# Interface mutations in an antibody Fv against zebrafish NADH-cytochrome b5 reductase 2

## The starting interface

The starting design is an antibody Fv that sits across strands and adjoining loops of the FAD-binding FR-type domain of NADH-cytochrome b5 reductase 2 from Danio rerio. Every structure and binding outcome described here is computed rather than measured.

Target sequence: SVKYPLPLIEKEEINHDTKRFRFGLPSSSHVLGLPIGQHIYLSAKVNGSLVVRAYTPVSSDQDQGYVDLVVKVYYKNTHPSYPDGGKMSQYLDNMKIGDTIDFRGPNGLLVYN

Starting design: VH: QVQLQESGPGLVKPSETLSLTCTVSGFSVSRADWHWVRQAPGKGLEWLGVIHKDESTNYNTPFTSRLTISVDTSKNQFSLKLSSVTAADTAVYYCAREKNRRFDHWGQGTLVTVSS VL: EIVLTQSPDFQSVTPKEKVTITCRASQSIVFLLHWYQQKPDQSPKLLIKHAWFLISGIPSRFSGSGSGTDFTLTINSLEAEDAATYYCQQNTPTSFTFGQGTKLEIK

Modelled complex:
Amino acid sequence: SVKYPLPLIEKEEINHDTKRFRFGLPSSSHVLGLPIGQHIYLSAKVNGSLVVRAYTPVSSDQDQGYVDLVVKVYYKNTHPSYPDGGKMSQYLDNMKIGDTIDFRGPNGLLVYN
Amino acid sequence: QVQLQESGPGLVKPSETLSLTCTVSGFSVSRADWHWVRQAPGKGLEWLGVIHKDESTNYNTPFTSRLTISVDTSKNQFSLKLSSVTAADTAVYYCAREKNRRFDHWGQGTLVTVSS
Amino acid sequence: EIVLTQSPDFQSVTPKEKVTITCRASQSIVFLLHWYQQKPDQSPKLLIKHAWFLISGIPSRFSGSGSGTDFTLTINSLEAEDAATYYCQQNTPTSFTFGQGTKLEIK
């Protein structure tokens, strides 16, 4: 499958550990094109190792030009059983506006209208 | 509702330090990133710099040697100091709150004149 | 550093006309471009975020378009209260810049 580096364009706190991350699509005429019931995969290098995680967007194809993920951030040292926290969720939380991350999904992701 | 108000001297002599304070009400200064933007008379907007929630700073390149932005959480304020001023630093100075790399709230601005 | 160049610098306009203001970036900023309105003796006010998305409460006669390096603010059927200076603004991870401004005056 094809990977798409998409930029983070908004980061919004929903509560103390949950944030909405909005990623821009290549133009205002693009939609994600993700079939109902499916998910996308994000991939990033974290400390030299590839990390891949699945997410189901909260946005839809009616939301032209962007895709939204709502992610619970699993911080270091907040649970005794998981002292290092979540690799991808912390990576997302540390992204700056404009940074890209690789999206992957089913064939036909990113549809030009 | 969030409100920002700039305060400080309106006249500063050349070579001295321009010092301004932004008082924030209706929102904790520790929960956002805060900016200074200025506008010379009849000219456009110029971004000066930011102080982040973690108190780290980032300054526009021409100002890196002269600009200091700091925060005082006990007074719910943040401040600007610009050293070694010249007449080119005469401007209306605005403080502003950032949300998602845009400025959603601005102070009313305060004119600072650099003159002997 | 990314330079934003607006055009025109000044435009004298008549109410009910369609007005177009452009902003050109010195390198691609994708669509991380925002538009502000500044009326005389007032602080700037955010109109449009991310090139196209109208801020809540802003009249629908305002619209934005563009991506990459070329962006446009359009006022469809200008009203007298739209006389102001308009600025585009971009942000990189480390910096913010504004265009030089476009002043609209009512004829």

The prefixes H: and L: mark the binder's heavy and light chains, and residues without a prefix belong to the target. Numbering is sequential along each chain.

CDR-H3 faces an acidic stretch. H:Lys99 and H:Arg102 form salt bridges with Glu12 and Glu10, respectively. H:Asn100 rests against Glu10 and hydrogen-bonds to the Lys11 backbone, while H:Arg101 lies on Ile97.

In CDR-L1, L:Phe31 touches Ile9 and Gly24, and L:Leu32 also meets Ile9. In CDR-L2, L:His50 contacts Ile9 and Glu10 and hydrogen-bonds to the Ile9 backbone, L:Trp52 covers Ser27 and Ser28, and L:Phe53 leans on Tyr66. L:Pro93 of CDR-L3 touches Lys96. The framework residue L:Lys49 pairs with Glu10, close to the like charge of Arg22.

## CDR-H3 and CDR-L1 at Ile97, Pro7 and Ile9

Mutating H:arginine 101 to alanine together with L:valine 30 to leucine makes predicted binding much stronger. Alanine keeps the Ile97 contact without placing a long, charged side chain on a hydrophobic residue. Leucine reaches Pro7, whereas valine has no consistent partner. Either effect could contribute, and this mutant does not separate them. Both mutations are carried forward.

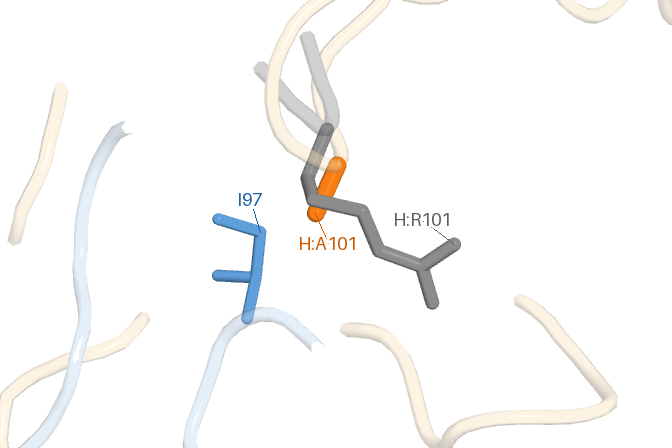
H:arginine 101 to alanine beside Ile97, with the old side chain in gray, the new one in orange and the target in blue. Each close-up shows one of several predicted models, with close polar atoms joined by dashes; the text goes by what most predictions agree on, which may be fewer bonds.

Against the best design so far, the L:phenylalanine 31 to leucine mutant is predicted to bind more tightly. The ring touches Pro7, Ile9 and Gly24 in this background. Leucine retains Pro7 and Ile9 but leaves Gly24, and L:Trp52 gains contact with Gly65. A smaller hydrophobic side chain may let the neighboring loop settle closer. The mutation is kept.

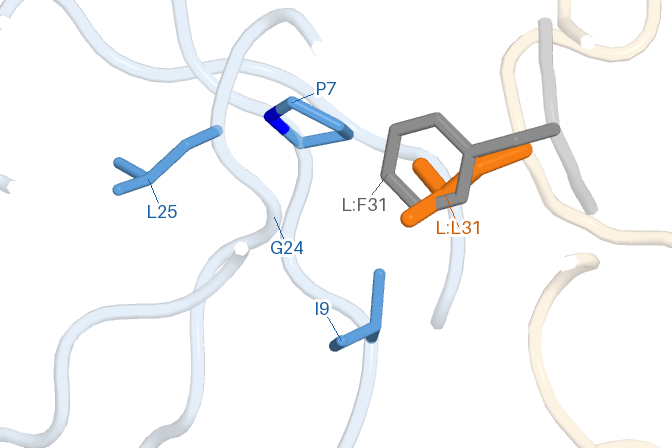
L:phenylalanine 31 to leucine, with Pro7, Ile9, Gly24 and Leu25.

## CDR-L2 at Ser27, Ser28 and Tyr66

The L:tryptophan 52 to tyrosine mutation hurts predicted binding. Tyrosine still covers Ser27 and Ser28, but exchanges packing against Gly65 for a hydrogen bond to its backbone. Such small residues leave the main chain accessible, and a broad ring lying over them may be worth more than an added polar bond. Tryptophan stays.

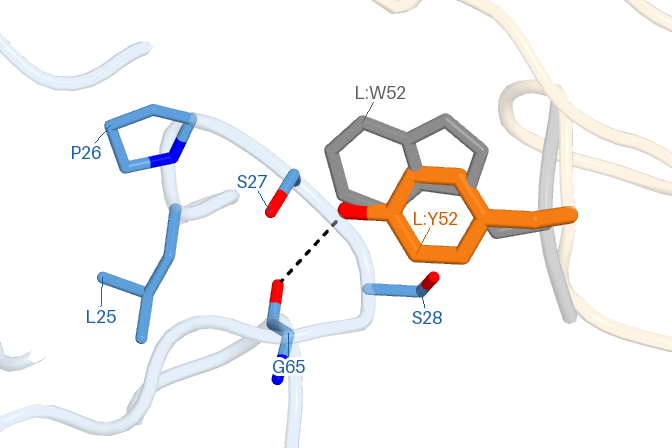
L:tryptophan 52 to tyrosine, with Ser27, Ser28 and Gly65.

Changing L:phenylalanine 53 to leucine leaves the Fv a weaker predicted binder. Phenylalanine lies against Gly65 and Tyr66, whereas leucine loses both and only grazes Arg22. A flat aromatic face probably suits this surface better than a shorter, branched chain, and phenylalanine is retained.

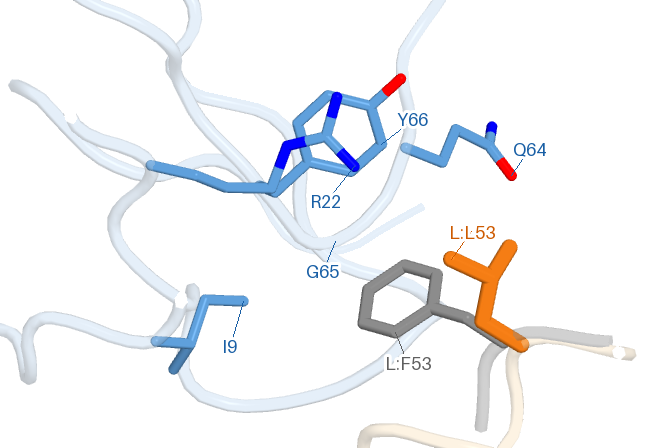
L:phenylalanine 53 to leucine, with Arg22, Gly65 and Tyr66.

## Gly98, the acidic strand and the serine loop

Mutating L:leucine 32 to glutamate makes computed binding much weaker. Leucine now rests on Gly98, as does glutamate, so the contacts alone do not explain the loss. One possibility is that the carboxylate is partly shielded from water without a positive partner to compensate. The mutation is dropped.

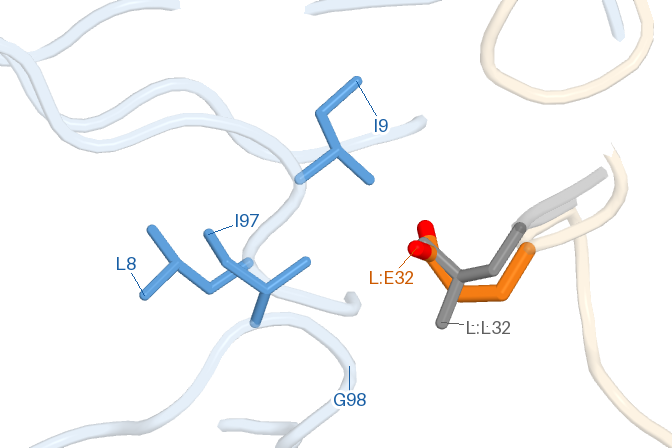
L:leucine 32 to glutamate, with Ile9, Ile97 and Gly98.

Compared with the best design so far, the H:asparagine 100 to glutamine mutant is expected to bind more weakly. Asparagine here touches Glu10 and Ile97 and hydrogen-bonds to Glu12 and the Lys11 backbone. Glutamine preserves only the Glu10 and Lys11 interactions. H:Lys99 also loses its salt bridge to Glu12, and H:Ala101 leaves Ile97, suggesting that the extra methylene displaces the loop. Asparagine stays.

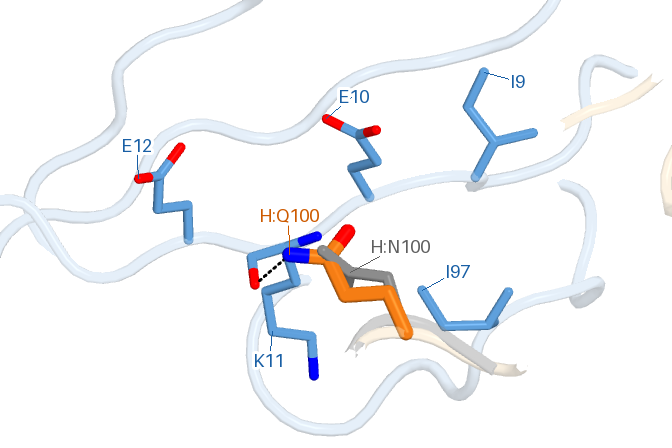
H:asparagine 100 to glutamine, with Glu10, Lys11, Glu12 and Ile97.

The L:tryptophan 52 to threonine mutation is predicted to hurt binding. Threonine touches Ser28 but gives up Ser27 and Gly65. It appears too short to span the neighboring target loops as the indole ring does, and it is not adopted.

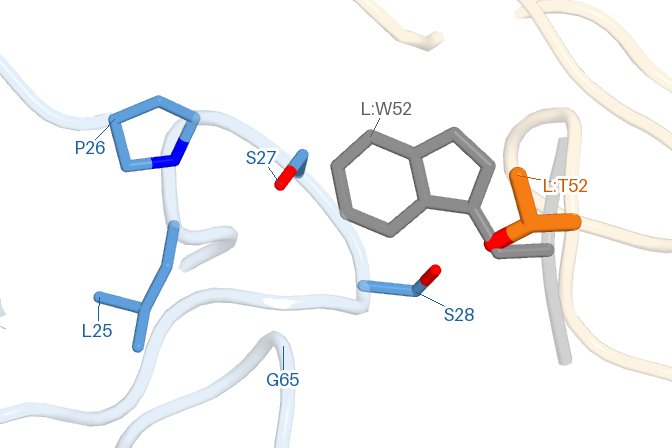
L:tryptophan 52 to threonine, with Ser27, Ser28 and Gly65.

Changing H:asparagine 100 to aspartate leaves the Fv about as good a binder in the prediction. Aspartate keeps the Lys11 backbone bond and the contacts with Glu10 and Ile97, although it brings a negative charge near Glu10. The hydrogen bond to Glu12 disappears, as does the H:Lys99 salt bridge. A short polar shape therefore seems more important here than neutrality. The design keeps asparagine.

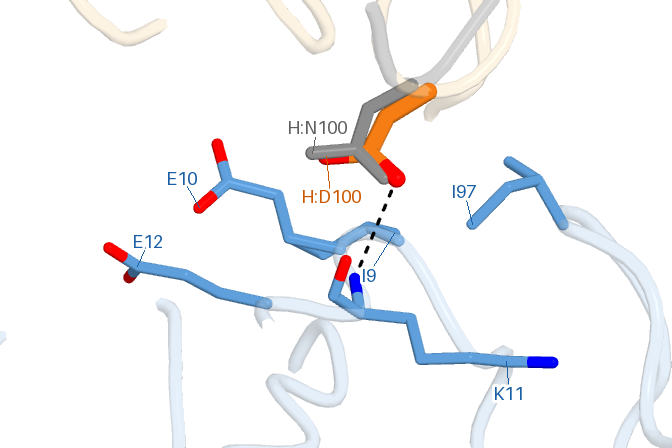
H:asparagine 100 to aspartate, with Glu10, Lys11, Glu12 and Ile97.

Mutating L:leucine 32 to asparagine makes essentially no difference to predicted binding. Asparagine only brushes Ile9 and Gly98, so leucine's firmer contact with Gly98 probably contributes little. The position evidently tolerates an uncharged polar residue of similar size, in contrast to the longer, charged glutamate. Leucine remains.

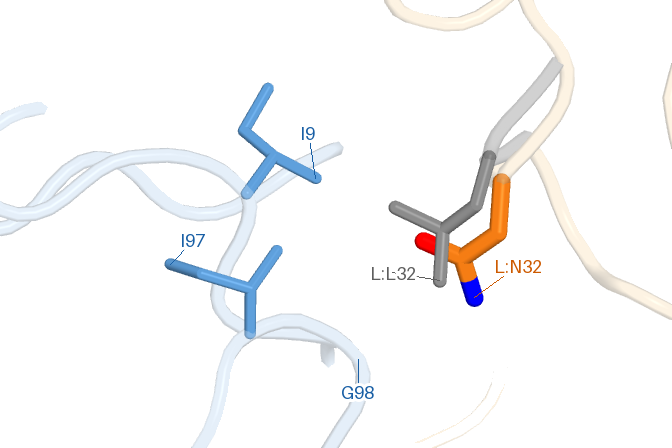
L:leucine 32 to asparagine, with Ile9, Ile97 and Gly98.

Relative to the best design so far, the H:asparagine 100 to leucine mutant is predicted to bind far more weakly. Leucine still touches Glu10 and Ile97, but the hydrogen bonds to Lys11 and Glu12 vanish, along with the salt bridges of H:Lys99 and H:Arg102. A new bond from L:Ser67 to the Pro26 backbone does not compensate. Glutamine and aspartate both keep the Lys11 bond and fare better than leucine, which suggests that this bond anchors the loop. The mutant is set aside.

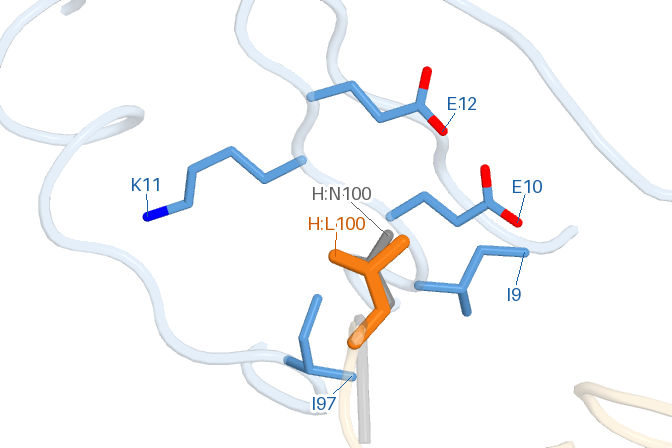
H:asparagine 100 to leucine, with Glu10, Lys11, Glu12 and Ile97.

The L:tryptophan 52 to asparagine mutation hurts modelled binding. A hydrogen bond to Ser28 replaces the ring's coverage of Ser27, Ser28 and Gly65, and L:Leu31 loses Ile9. As with tyrosine, a polar bond seems a poor exchange for broad packing. Tryptophan is retained.

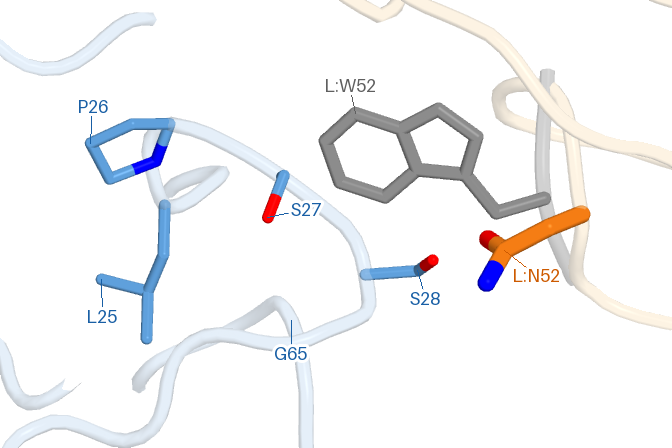
L:tryptophan 52 to asparagine, with Ser27, Ser28 and Gly65.

Changing L:tryptophan 52 to phenylalanine along with L:phenylalanine 96 to alanine leaves a binder of about equal predicted strength. L:Phe52 maintains the contacts with Ser27, Ser28 and Gly65. Position L:96, in CDR-L3, has no lasting target contact with either side chain, and elsewhere the H:Lys99 salt bridge is lost. A ring without a hydroxyl may be an adequate substitute for tryptophan, although neither mutation is tested alone here. Neither is carried forward.

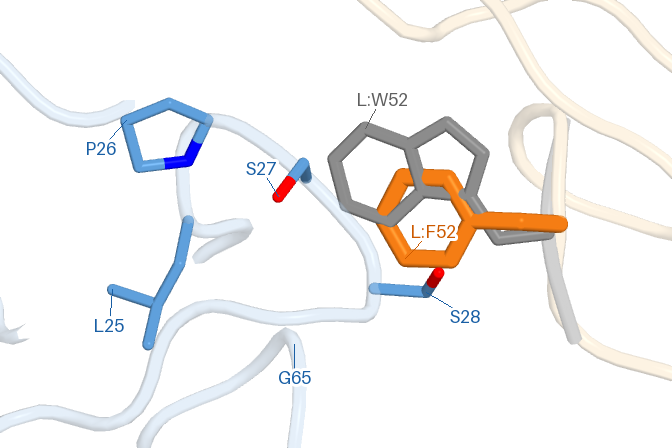
L:tryptophan 52 to phenylalanine, with Ser27, Ser28 and Gly65.

## CDR-H3 at Glu10

Mutating H:arginine 102 to tyrosine makes predicted binding stronger. Arginine forms a salt bridge with Glu10, while tyrosine only skims that residue, so the contacts do not account for the gain. The bridge may be dispensable because L:Lys49 also pairs with Glu10. This mutant becomes the best design so far.

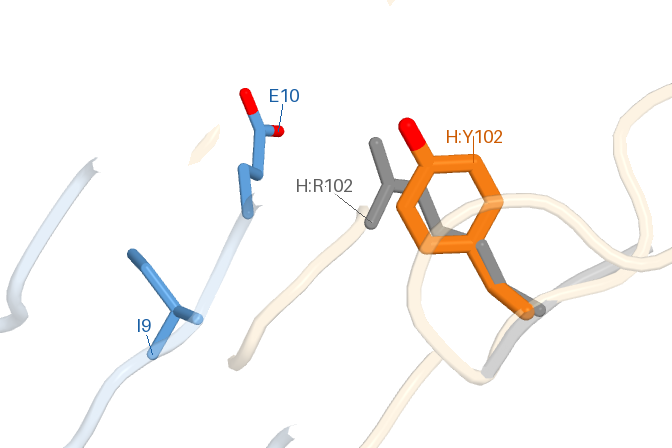
H:arginine 102 to tyrosine, with Ile9 and Glu10.

## CDR-L2 around Gly65

Against this new background, the L:phenylalanine 53 to leucine mutant is again predicted to bind more weakly. The ring now spans Ile9, Gly65 and Tyr66, of which leucine reaches only Tyr66. Although L:Leu31 gains Gly24, the repeated result supports a preference for the larger aromatic surface. Phenylalanine stays.

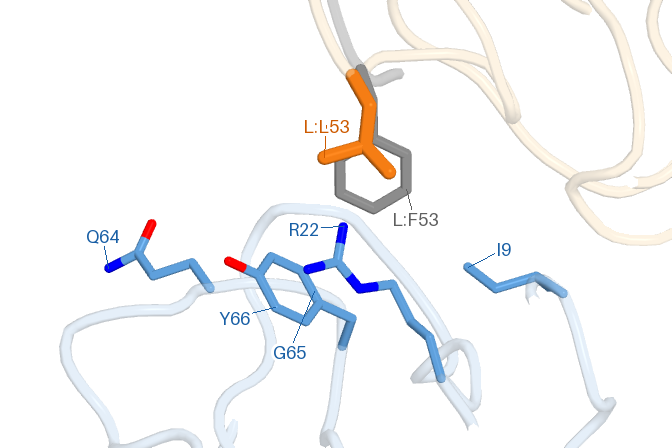
L:phenylalanine 53 to leucine, with Ile9, Gly65 and Tyr66.

The L:tryptophan 52 to tyrosine mutation, repeated in this background, hurts computed binding. Tyrosine keeps Ser27, Ser28 and Gly65 and adds hydrogen bonds to the Leu25 and Gly65 backbones. L:Leu31 gains Gly24, while L:Phe53 loses Gly65. These contacts do not clearly explain the decline, but the hydroxyl's bonds may fail to repay the cost of removing it from water. The mutation is dropped.

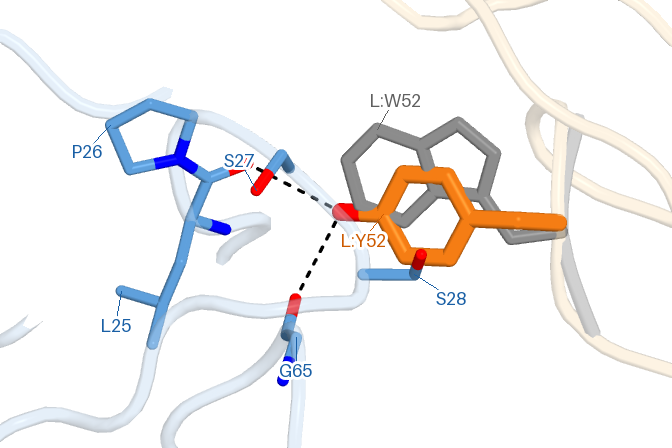
L:tryptophan 52 to tyrosine, with Leu25, Ser27, Ser28 and Gly65.

## CDR-L1 around Gly98

Changing L:leucine 32 to phenylalanine is predicted to leave the Fv a weaker binder. The ring extends beyond Gly98 to Pro7, Ile9 and Ile97, but H:Ala101 loses its own contact with Ile97. The added bulk may crowd the heavy chain away from the target. Leucine is retained.

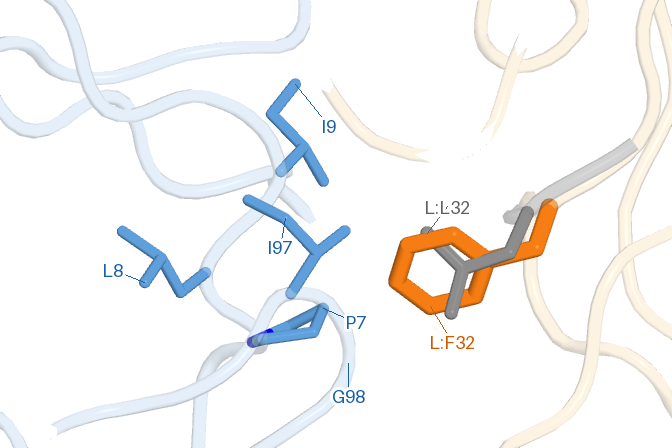
L:leucine 32 to phenylalanine, with Pro7, Ile9, Ile97 and Gly98.

Mutating L:leucine 32 to tryptophan makes expected binding much weaker. The mutant cannot be placed reliably on the target, so there is nothing to compare with leucine's Gly98 contact. Together with the phenylalanine result, this suggests that space here is limited. Leucine stays.

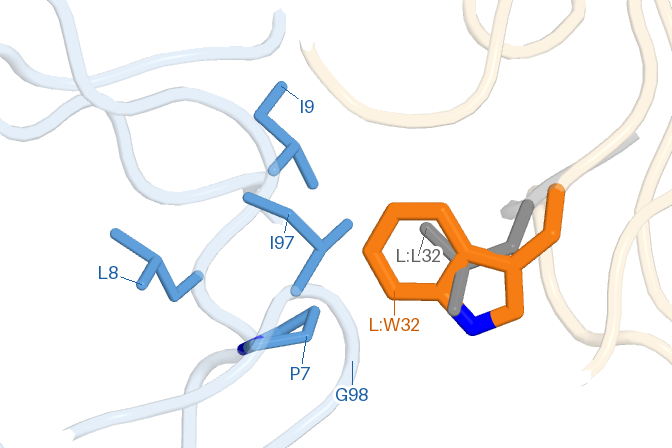
L:leucine 32 to tryptophan, with Pro7, Ile9, Ile97 and Gly98.

## The resulting interface

The best design overall combines H:arginine 101 to alanine, H:arginine 102 to tyrosine, L:valine 30 to leucine and L:phenylalanine 31 to leucine. It is predicted to bind far more strongly than the starting design. Its interface is modelled with confidence and also includes a salt bridge from H:Arg31, in CDR-H1, to Glu13.

Final design: VH: QVQLQESGPGLVKPSETLSLTCTVSGFSVSRADWHWVRQAPGKGLEWLGVIHKDESTNYNTPFTSRLTISVDTSKNQFSLKLSSVTAADTAVYYCAREKNAYFDHWGQGTLVTVSS VL: EIVLTQSPDFQSVTPKEKVTITCRASQSILLLLHWYQQKPDQSPKLLIKHAWFLISGIPSRFSGSGSGTDFTLTINSLEAEDAATYYCQQNTPTSFTFGQGTKLEIK

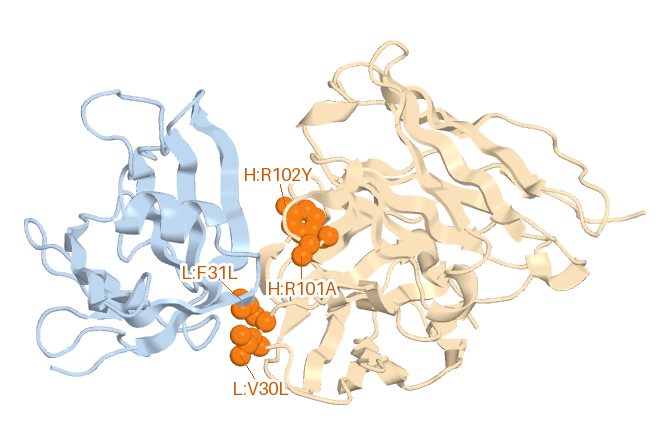
The whole final complex, with the target in pale blue, the binder in pale orange and side chains that differ from the start as orange spheres.

## What this target wants from a binder

The predictions favor broad aromatic faces in CDR-L2: tryptophan at L:52 over Ser27, Ser28 and Gly65, and phenylalanine at L:53 over Ile9, Gly65 and Tyr66. Phenylalanine may also serve at L:52. Near Pro7 and Ile9, they favor leucine at L:31 and, as a pair with alanine at H:101, leucine at L:30. Position L:32 is best served by a moderately sized, uncharged residue such as leucine or asparagine.

Along the acidic strand, the predictions favor a short polar side chain at H:100, asparagine or aspartate, with the hydrogen bond to the Lys11 backbone intact. Not every salt bridge appears necessary, since tyrosine outperforms arginine at H:102 and some mutants lose the H:Lys99 bridge at no net cost. L:Lys49 and L:His50 hold Glu10 and Ile9 in both the starting and final designs, but their contributions are untested.

The substitutions to avoid, by the same predictions, are glutamate or bulky rings at L:32, tyrosine or small polar residues at L:52, leucine at L:53, and glutamine or especially leucine at H:100.